# Side-chain swaps in a nanobody against a DprA winged helix protein

The target was the DprA winged helix domain-containing protein from Syntrophus.

Target sequence: MKSVNPDGSVTARARSLLYLLDKPLTPEEISQQLGQPLFHVKNSLHEMVLCRIIDQKGECFVITEHGKEKR

Starting nanobody, numbered sequentially rather than by an antibody scheme: QVQLVESGGGLVQAGGSLRLSCAASGFTISDANTAWFRRAPGKEREFVAAILWRGGIIFYTDSVKGRFTISRDHAKNTVSLQMNSLRPEDTAVYYCAAHLLYRLGGDGILYWGQGTRVTVSA

Predicted complex (target, then binder):
């Protein structure tokens, strides 16, 4: 399942995840809050790190300024 | 024209090694965030490893840590994935991906290669 479209926009699933990142969250916390499998959450998070939409800080993920523009 | 071409896949016995390579054309590989993903038969694509342009920060999915190494070669304009201690669960088509950094703040396009097949037999 894609998190970022070829044109650089985020999918609806990815956008829901980004709205949770008003504060740093772990993949487990995100999985719990979205009701999505941890595996899918981790794949989405890494795709968005690749596209500079979020950053990883330790075990947590945070939204970037670029990411805020995408949601 | 941006293009990513993977190579180095094949059939290998469990415990063996393979080195995958992704040749980039149309851009300089060190100016992009690059990654390897894989898709096993009947499953969704999953993240494997990434190397980021600034600082060269590297990430791995848990199941490959200590076995796989991602690296870049600026002279050859490639990103590589050294895969050691291979397991049948590593059987997949492996895809190279790159997010291009543009001098104007970027359009955010994520480019994908065609994939290279890796089969690990028990």
């Amino acid at each position: 399942m894609k998190s970022v479209n070829p044109d650089g926009s985020v999918t609806a699933r990815a956008r829901s995840l980004l709205y949770l990142l008003d504060k740093p969250l772990t993949p487990e916390e995100i999985s719990q809050q979205l009701g999505q499998p941890l595996f899918h959450v981790k794949n989405s998070l890494h795709e968005m790190v690749l596209c500079r939409i979020i950053d990883q800080k330790g075990e947590c993920f945070v939204i970037t300024e670029h990411g805020k523009e995408k949601r | 024209q941006v293009q990513l071409v993977e190579s180095g896949g094949g059939l290998v016995q469990a415990g063996g090694s393979l080195r995958l390579s992704c040749a980039a054309s149309g851009f300089t590989i060190s100016d992009a965030n690059t990654a390897w993903f894989r898709r096993a038969p009947g499953k969704e694509r999953e993240f494997v490893a990434a190397i980021l342009w600034r600082g060269g920060i590297i990430f791995y999915t848990d199941s490959v840590k200590g076995r796989f190494t991602i690296s870049r070669d600026h002279a050859k304009n490639t990103v590589s994935l050294q895969m050691n201690s291979l397991r049948p669960e590593d059987t997949a088509v492996y895809y190279c991906a790159a997010h291009l950094l543009y001098r104007l703040g970027g359009d955010g396009i994520l480019y994908w290669g065609q994939g290279t097949r890796v089969t690990v037999s028990a």

Every structure and every effect on binding described here came from computation, not from an experiment.

## Round 1: p.Asn33Ile

Predicted binding after p.Asn33Ile was weaker. In the starting binder, Asn33 of CDR1 lay against target Leu50 and hydrogen-bonded to its backbone. The variant could not be placed reliably on the target, plausibly because isoleucine's side chain cannot form that bond. The start remained the running best.

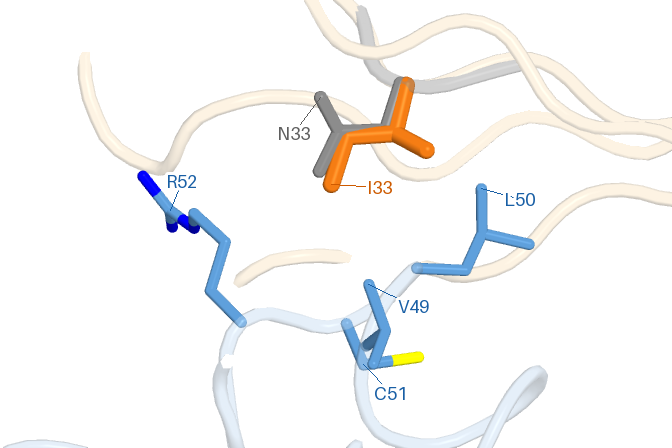
The p.Asn33Ile swap laid onto the earlier pose, with the old side chain gray, the new one orange, and target Val49, Leu50, Cys51 and Arg52 blue. Throughout, dashed lines are the polar contacts of just the one model drawn; the text goes by what most predictions agree on, which may be fewer bonds.

## Round 2: p.Phe59Met

The computed effect of p.Phe59Met on binding was an improvement. In CDR2, Phe59 had rested against target Gln56, whereas methionine lay against His46 on a target helix. Binder Phe37 also gained contact with target Leu50, and binder Glu44 packed against target Met1. A flexible chain may have fitted this surface better than a rigid ring. Met59 was carried forward.

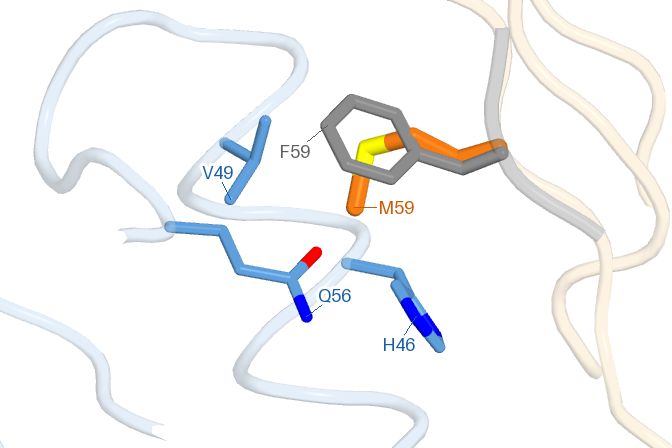
The p.Phe59Met swap beside target His46, Val49 and Gln56.

## Round 3: p.Asn33Ile/p.His99Leu

Carrying p.Asn33Ile/p.His99Leu, the modelled complex appeared far less stable than the running best. His99 of CDR3 had touched target Leu50 and Cys51, the same stretch that binder Asn33 held. With both polar side chains replaced by hydrocarbon, no dependable pose emerged, and the pair was dropped.

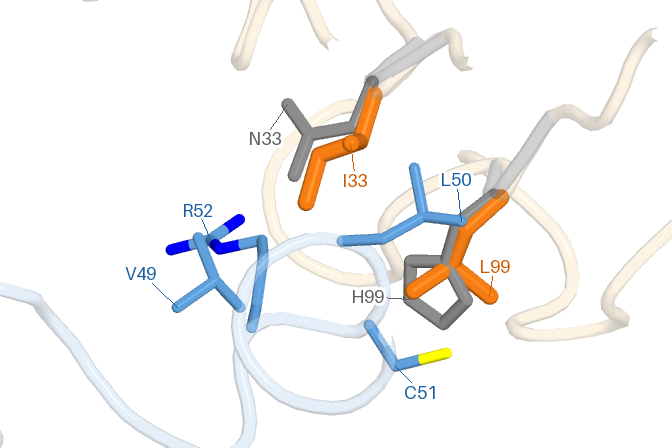
The p.Asn33Ile/p.His99Leu swaps laid onto the earlier pose, near target Leu50, Cys51 and Arg52.

## Round 4: p.Met59Phe/p.Tyr102Arg

The pair p.Met59Phe/p.Tyr102Arg weakened predicted binding. The restored phenylalanine traded target His46 for Gln56, and binder Glu44 lost its hydrogen bond to the backbone of target Met1. Position 102 in CDR3 made no lasting contact as either residue. Round 2 suggested that the returning ring was the likelier cause. Neither swap was kept.

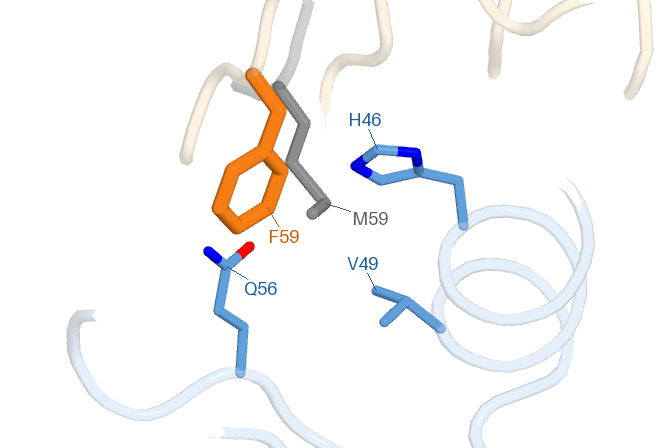
The p.Met59Phe swap beside target His46, Val49 and Gln56.

## Round 5: p.Asn33Tyr/p.Met59Leu

Binding after p.Asn33Tyr/p.Met59Leu was predicted to be much weaker, and the variant's position on the target was uncertain. Tyrosine was probably too long to reproduce asparagine's bond to the backbone of target Leu50. Any cost of branched leucine replacing methionine near target His46 could not be separated out.

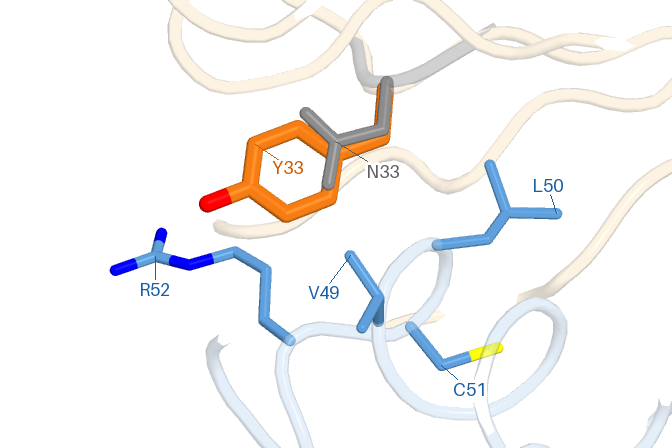
The p.Asn33Tyr swap laid onto the earlier pose, near target Val49, Leu50 and Arg52.

## Round 6: p.Asn33Lys/p.Met59Phe

Judged against the running best, the effect of p.Asn33Lys/p.Met59Phe was a large reduction in predicted binding. No trustworthy pose was found. Lysine can donate hydrogen bonds, but its long, charged chain likely made a poor substitute for a short amide near target Leu50 and Arg52. Phe59 had also already fared worse than methionine.

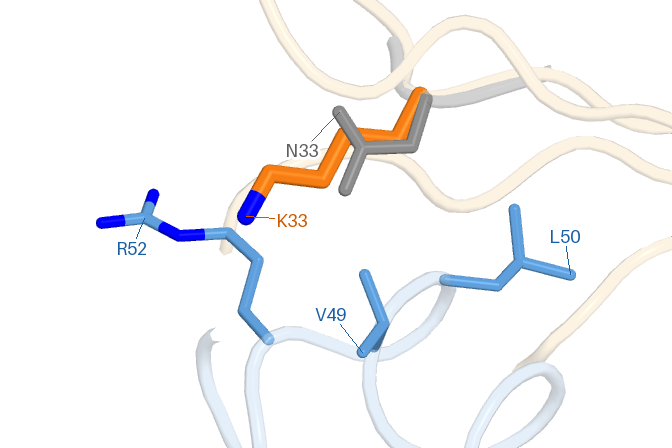
The p.Asn33Lys swap laid onto the earlier pose, near target Val49, Leu50 and Arg52.

## Round 7: p.Asn33Asp/p.His99Asp

With p.Asn33Asp/p.His99Asp, the modelled complex appeared much less stable than the running best and had no well-defined arrangement. Aspartate matches asparagine in size but cannot ordinarily donate a hydrogen bond to a backbone carbonyl. Burying negative charges against target Leu50 may also have been costly, although neither swap was tested alone.

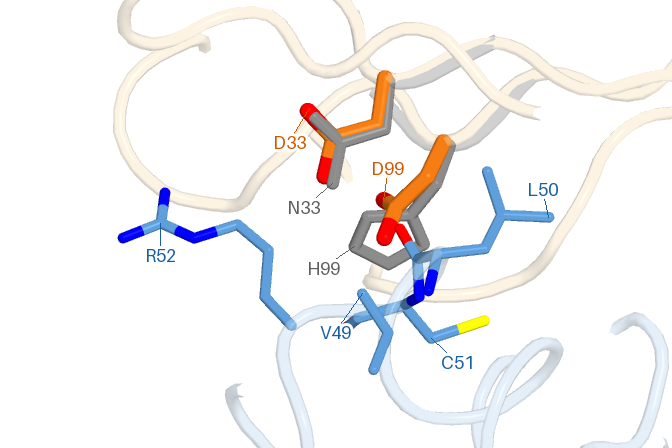
The p.Asn33Asp/p.His99Asp swaps laid onto the earlier pose, near target Leu50, Cys51 and Arg52.

## Round 8: p.Leu101Tyr

The swap p.Leu101Tyr had essentially no effect on predicted binding. Leucine and tyrosine at this CDR3 position both leaned on target Arg52, suggesting that either an aliphatic or an aromatic surface served. Elsewhere, binder Met59 gained contact with target Gln56, while binder Glu44 stopped packing against target Met1. Leu101 stayed.

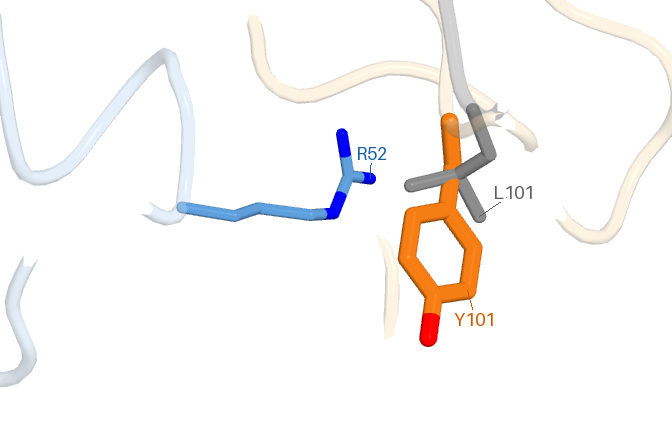
The p.Leu101Tyr swap beside target Arg52.

## Round 9: p.Ile57Thr/p.Leu100Val

Predicted binding after p.Ile57Thr/p.Leu100Val was far stronger. Neither position 57 in CDR2 nor position 100 in CDR3 touched the target consistently, before or after. Elsewhere, binder Asp107 gained a salt bridge with target Lys70, binder Met59 reached target Gln56, and binder Glu44 moved its hydrogen bond from target Met1 to His40.

The smaller side chains may have let the loops settle differently, but that was an inference, and neither swap could take the credit alone. Both entered the running best.

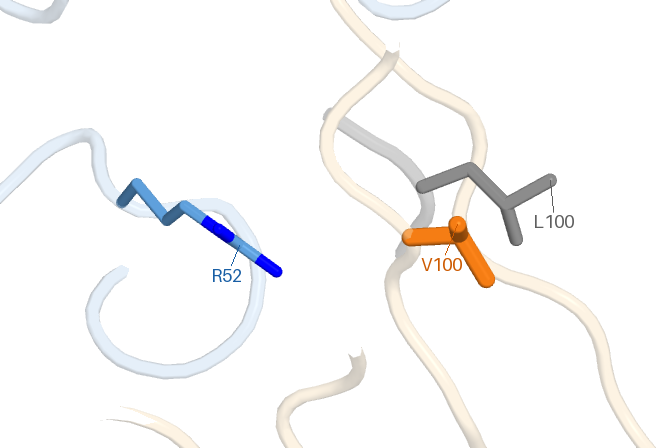
The p.Leu100Val swap, shown with target Arg52.

## Round 10: p.Leu110Arg

The computed effect of p.Leu110Arg on binding was a reduction. Leu110 of CDR3 had sat against target Leu50 and Cys51, whereas arginine only grazed these and target Glu47. Binder Glu44 switched its hydrogen bond from target His40 back to Met1. The swap apparently gave up hydrophobic packing without securing a salt bridge, and it was set aside.

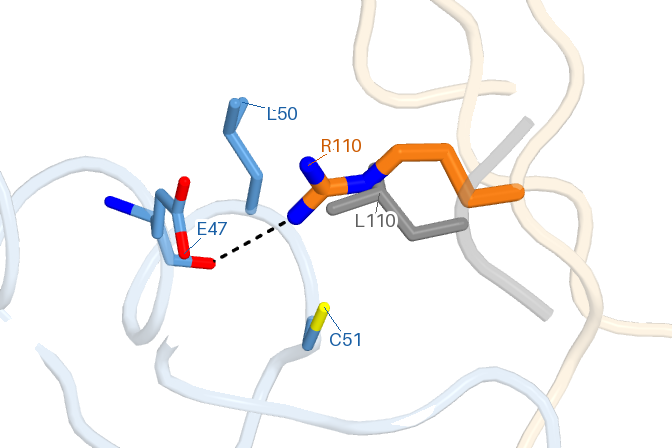
The p.Leu110Arg swap beside target Glu47, Leu50 and Cys51.

## Round 11: p.Ala32Gly/p.His99Phe

Carrying p.Ala32Gly/p.His99Phe, the predicted complex appeared less stable than the running best. By now, binder His99 packed along target Leu50, Cys51 and Arg52, and hydrogen-bonded to Arg52 and the Leu50 backbone. Phenylalanine preserved the packing but not the bonds, while glycine in CDR1 lost alanine's faint contact with target Arg52. A new hydrogen bond from the backbone of binder Gly105 to target His66 evidently did not compensate.

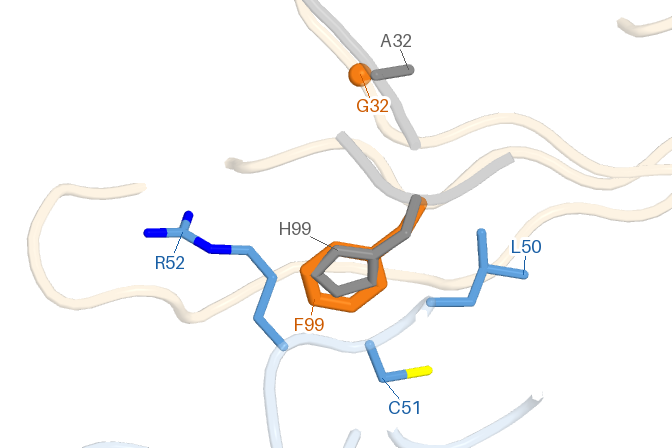
The p.Ala32Gly/p.His99Phe swaps beside target Leu50, Cys51 and Arg52.

## Round 12: p.His99Tyr/p.Asp107Trp

The pair p.His99Tyr/p.Asp107Trp weakened modelled binding. Tyrosine kept histidine's packing and bonded to target His66, but lost the hydrogen bonds to target Leu50 and Arg52. Asp107 of CDR3 had lain against target His66 and paired with Lys70; tryptophan merely brushed target Asp7 and Lys70. Either loss of polar contact could have explained the result.

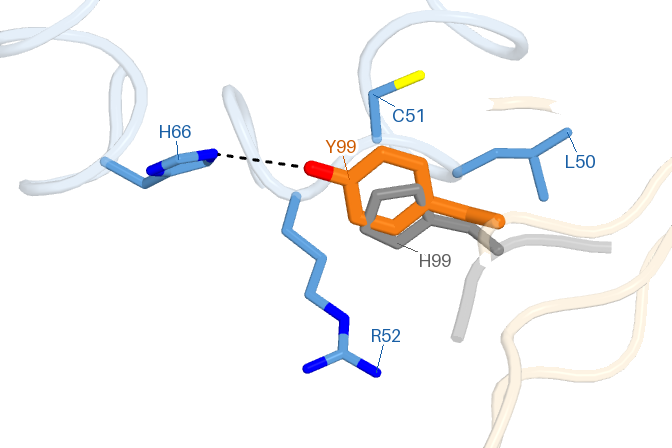
The p.His99Tyr swap beside target Leu50, Cys51, Arg52 and His66.

## Round 13: p.Ala35Phe

Binding after p.Ala35Phe was computed to be far weaker. The methyl group of Ala35 in CDR1 had fitted against target Leu50. With phenylalanine there, the binder found no convincing placement, most likely because the ring needed space that the target leucine occupied.

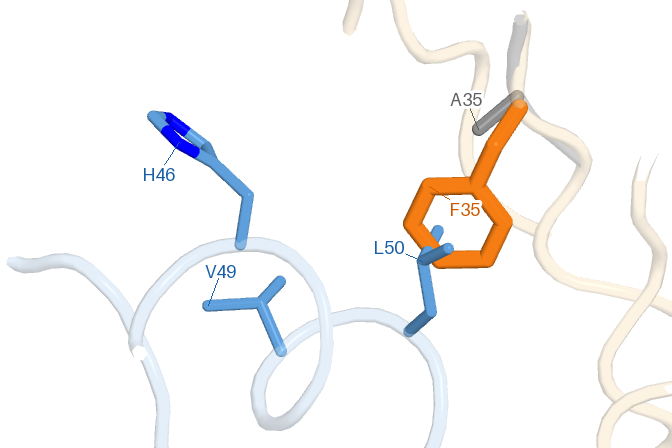
The p.Ala35Phe swap laid onto the earlier pose, near target His46, Val49 and Leu50.

## Round 14: p.Met59Trp/p.Leu110Ile

Against the running best, the effect of p.Met59Trp/p.Leu110Ile was a steep fall in predicted binding. Tryptophan still met target His46 and Gln56, and isoleucine still met target Leu50 and Cys51, though binder Phe37 lost touch with Leu50. These contacts did not explain so large a fall; added bulk or altered branching may have spoiled the fit.

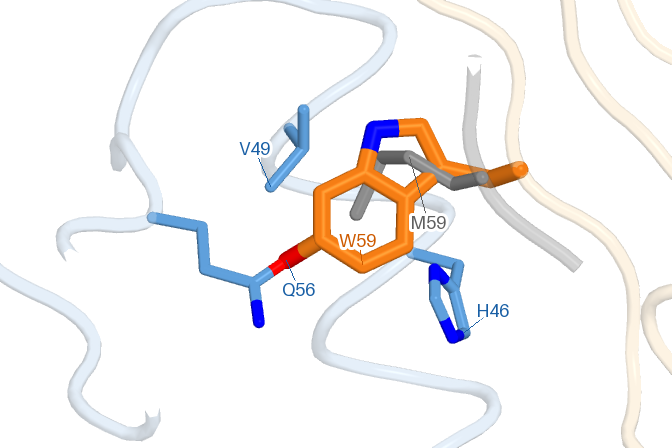
The p.Met59Trp swap beside target His46, Val49 and Gln56.

## Round 15: p.Asn33Tyr/p.Ala35Thr

With p.Asn33Tyr/p.Ala35Thr, the modelled complex appeared far less stable than the running best. Binder Asn33 had been bonding to the backbone of target Val49 and Leu50, with binder Ala35 against that same leucine. Both replacements were larger, so crowding was a reasonable guess, but the variant's pose was too uncertain to show it.

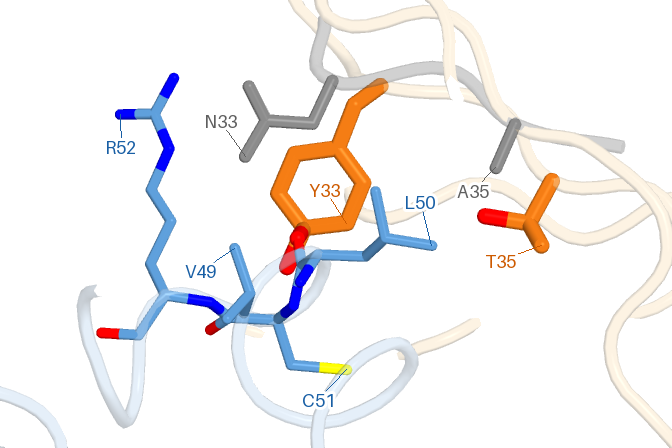
The p.Asn33Tyr/p.Ala35Thr swaps beside target Val49, Leu50, Cys51 and Arg52.

## Round 16: p.Met59Phe/p.His99Tyr

The pair p.Met59Phe/p.His99Tyr lowered the expected affinity. Phenylalanine kept contact with target Gln56 but not His46. Tyrosine covered target Leu50, Cys51 and Arg52 without histidine's hydrogen bonds. Both losses echoed earlier rounds, and either may have contributed. The design from round 9 remained the running best.

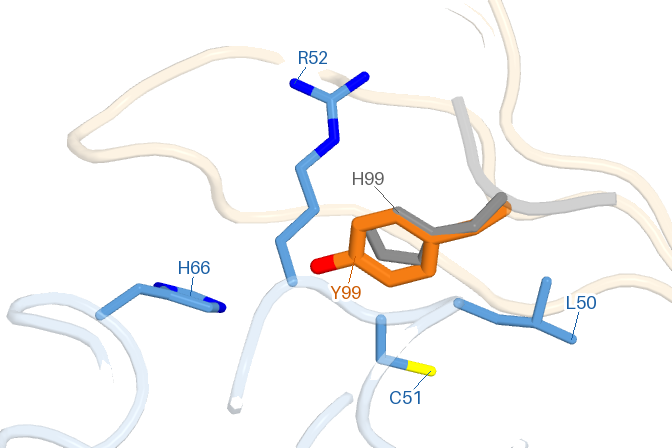
The p.His99Tyr swap, shown with target Leu50, Cys51, Arg52 and His66.

## Round 17: p.Tyr102Arg/p.Leu110Arg

Predicted binding after p.Tyr102Arg/p.Leu110Arg was stronger. This time binder Arg110 retained leucine's packing against target Leu50 and Cys51, formed a salt bridge with target Glu47, and hydrogen-bonded to the backbone of target Val4. Binder Glu44 bonded to target Met1 instead of His40. In exchange, binder Ala35 lost contact with target Leu50, and binder Asp107 lost its bridge to target Lys70.

Only Arg102 distinguished this variant from that of round 10, yet it had no persistent contact with the target. It presumably helped indirectly, perhaps by changing how CDR3 presented Arg110. Both swaps were carried forward.

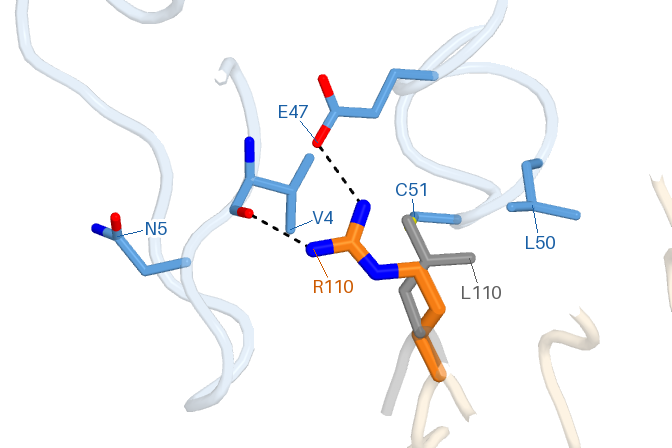
The p.Leu110Arg swap beside target Val4, Asn5, Glu47, Leu50 and Cys51.

## Round 18: p.Arg110Tyr

The computed effect of p.Arg110Tyr on binding was a large reduction. Tyrosine lay against target Glu47, Leu50 and Cys51 and hydrogen-bonded to Glu47, but the salt bridge and the bond to target Val4 disappeared. Binder Ala35 and Asp107 regained target Leu50 and Lys70, respectively, without rescuing the result. Arginine's charge and reach seemed to matter more here, and Arg110 stayed.

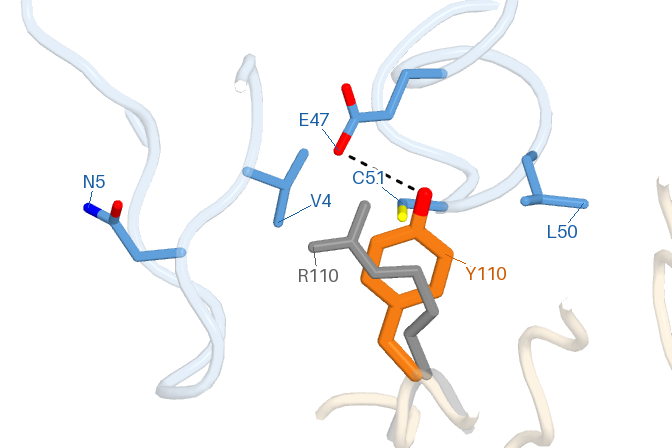
The p.Arg110Tyr swap beside target Val4, Asn5, Glu47, Leu50 and Cys51.

## The overall best and what the target favored

The best design came from round 17. It carried p.Ile57Thr/p.Phe59Met/p.Leu100Val/p.Tyr102Arg/p.Leu110Arg and was predicted to bind far better than the start, with a confidently modelled interface.

Final sequence: QVQLVESGGGLVQAGGSLRLSCAASGFTISDANTAWFRRAPGKEREFVAAILWRGGTIMYTDSVKGRFTISRDHAKNTVSLQMNSLRPEDTAVYYCAAHVLRRLGGDGIRYWGQGTRVTVSA

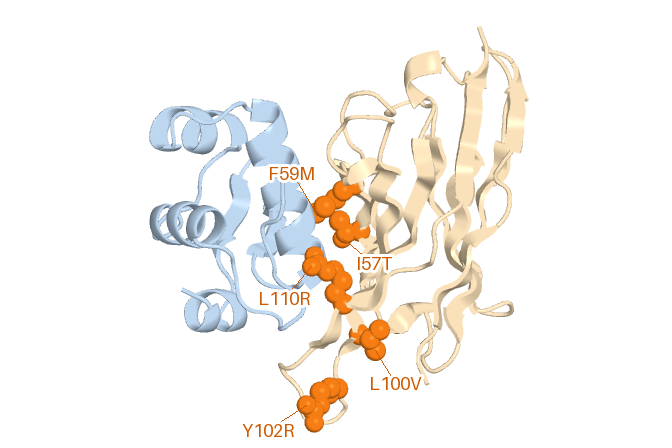
The whole final complex, with the target pale blue, the binder pale orange, and side chains that differ from the start as orange spheres.

The predictions favored a binder that surrounded target Leu50 and hydrogen-bonded to the nearby backbone. That meant a short, neutral amide at binder position 33, a small residue at 35, and histidine at 99, which both packed and bonded to target Arg52. Flexible methionine suited position 59, spanning target His46, Val49 and Gln56. Arginine at 110 was preferred opposite target Glu47, but only alongside binder Arg102. Position 101 accepted leucine or tyrosine, and the binder's Thr57 and Val100 helped as a pair without steady contacts of their own.

Several binder residues supported the final interface but were never varied: Phe37 against target Leu50, Glu44 at target Met1, Phe47 at target Asn43 and His46, Leu52 against target Val49, and Asp62 in a salt bridge with target Lys42.

The predictions disfavored every variant that replaced binder Asn33 or His99, although His99 was never changed alone. They also argued against bulk at position 35, aromatic rings at 59, and tyrosine in place of the salt-bridging arginine at 110.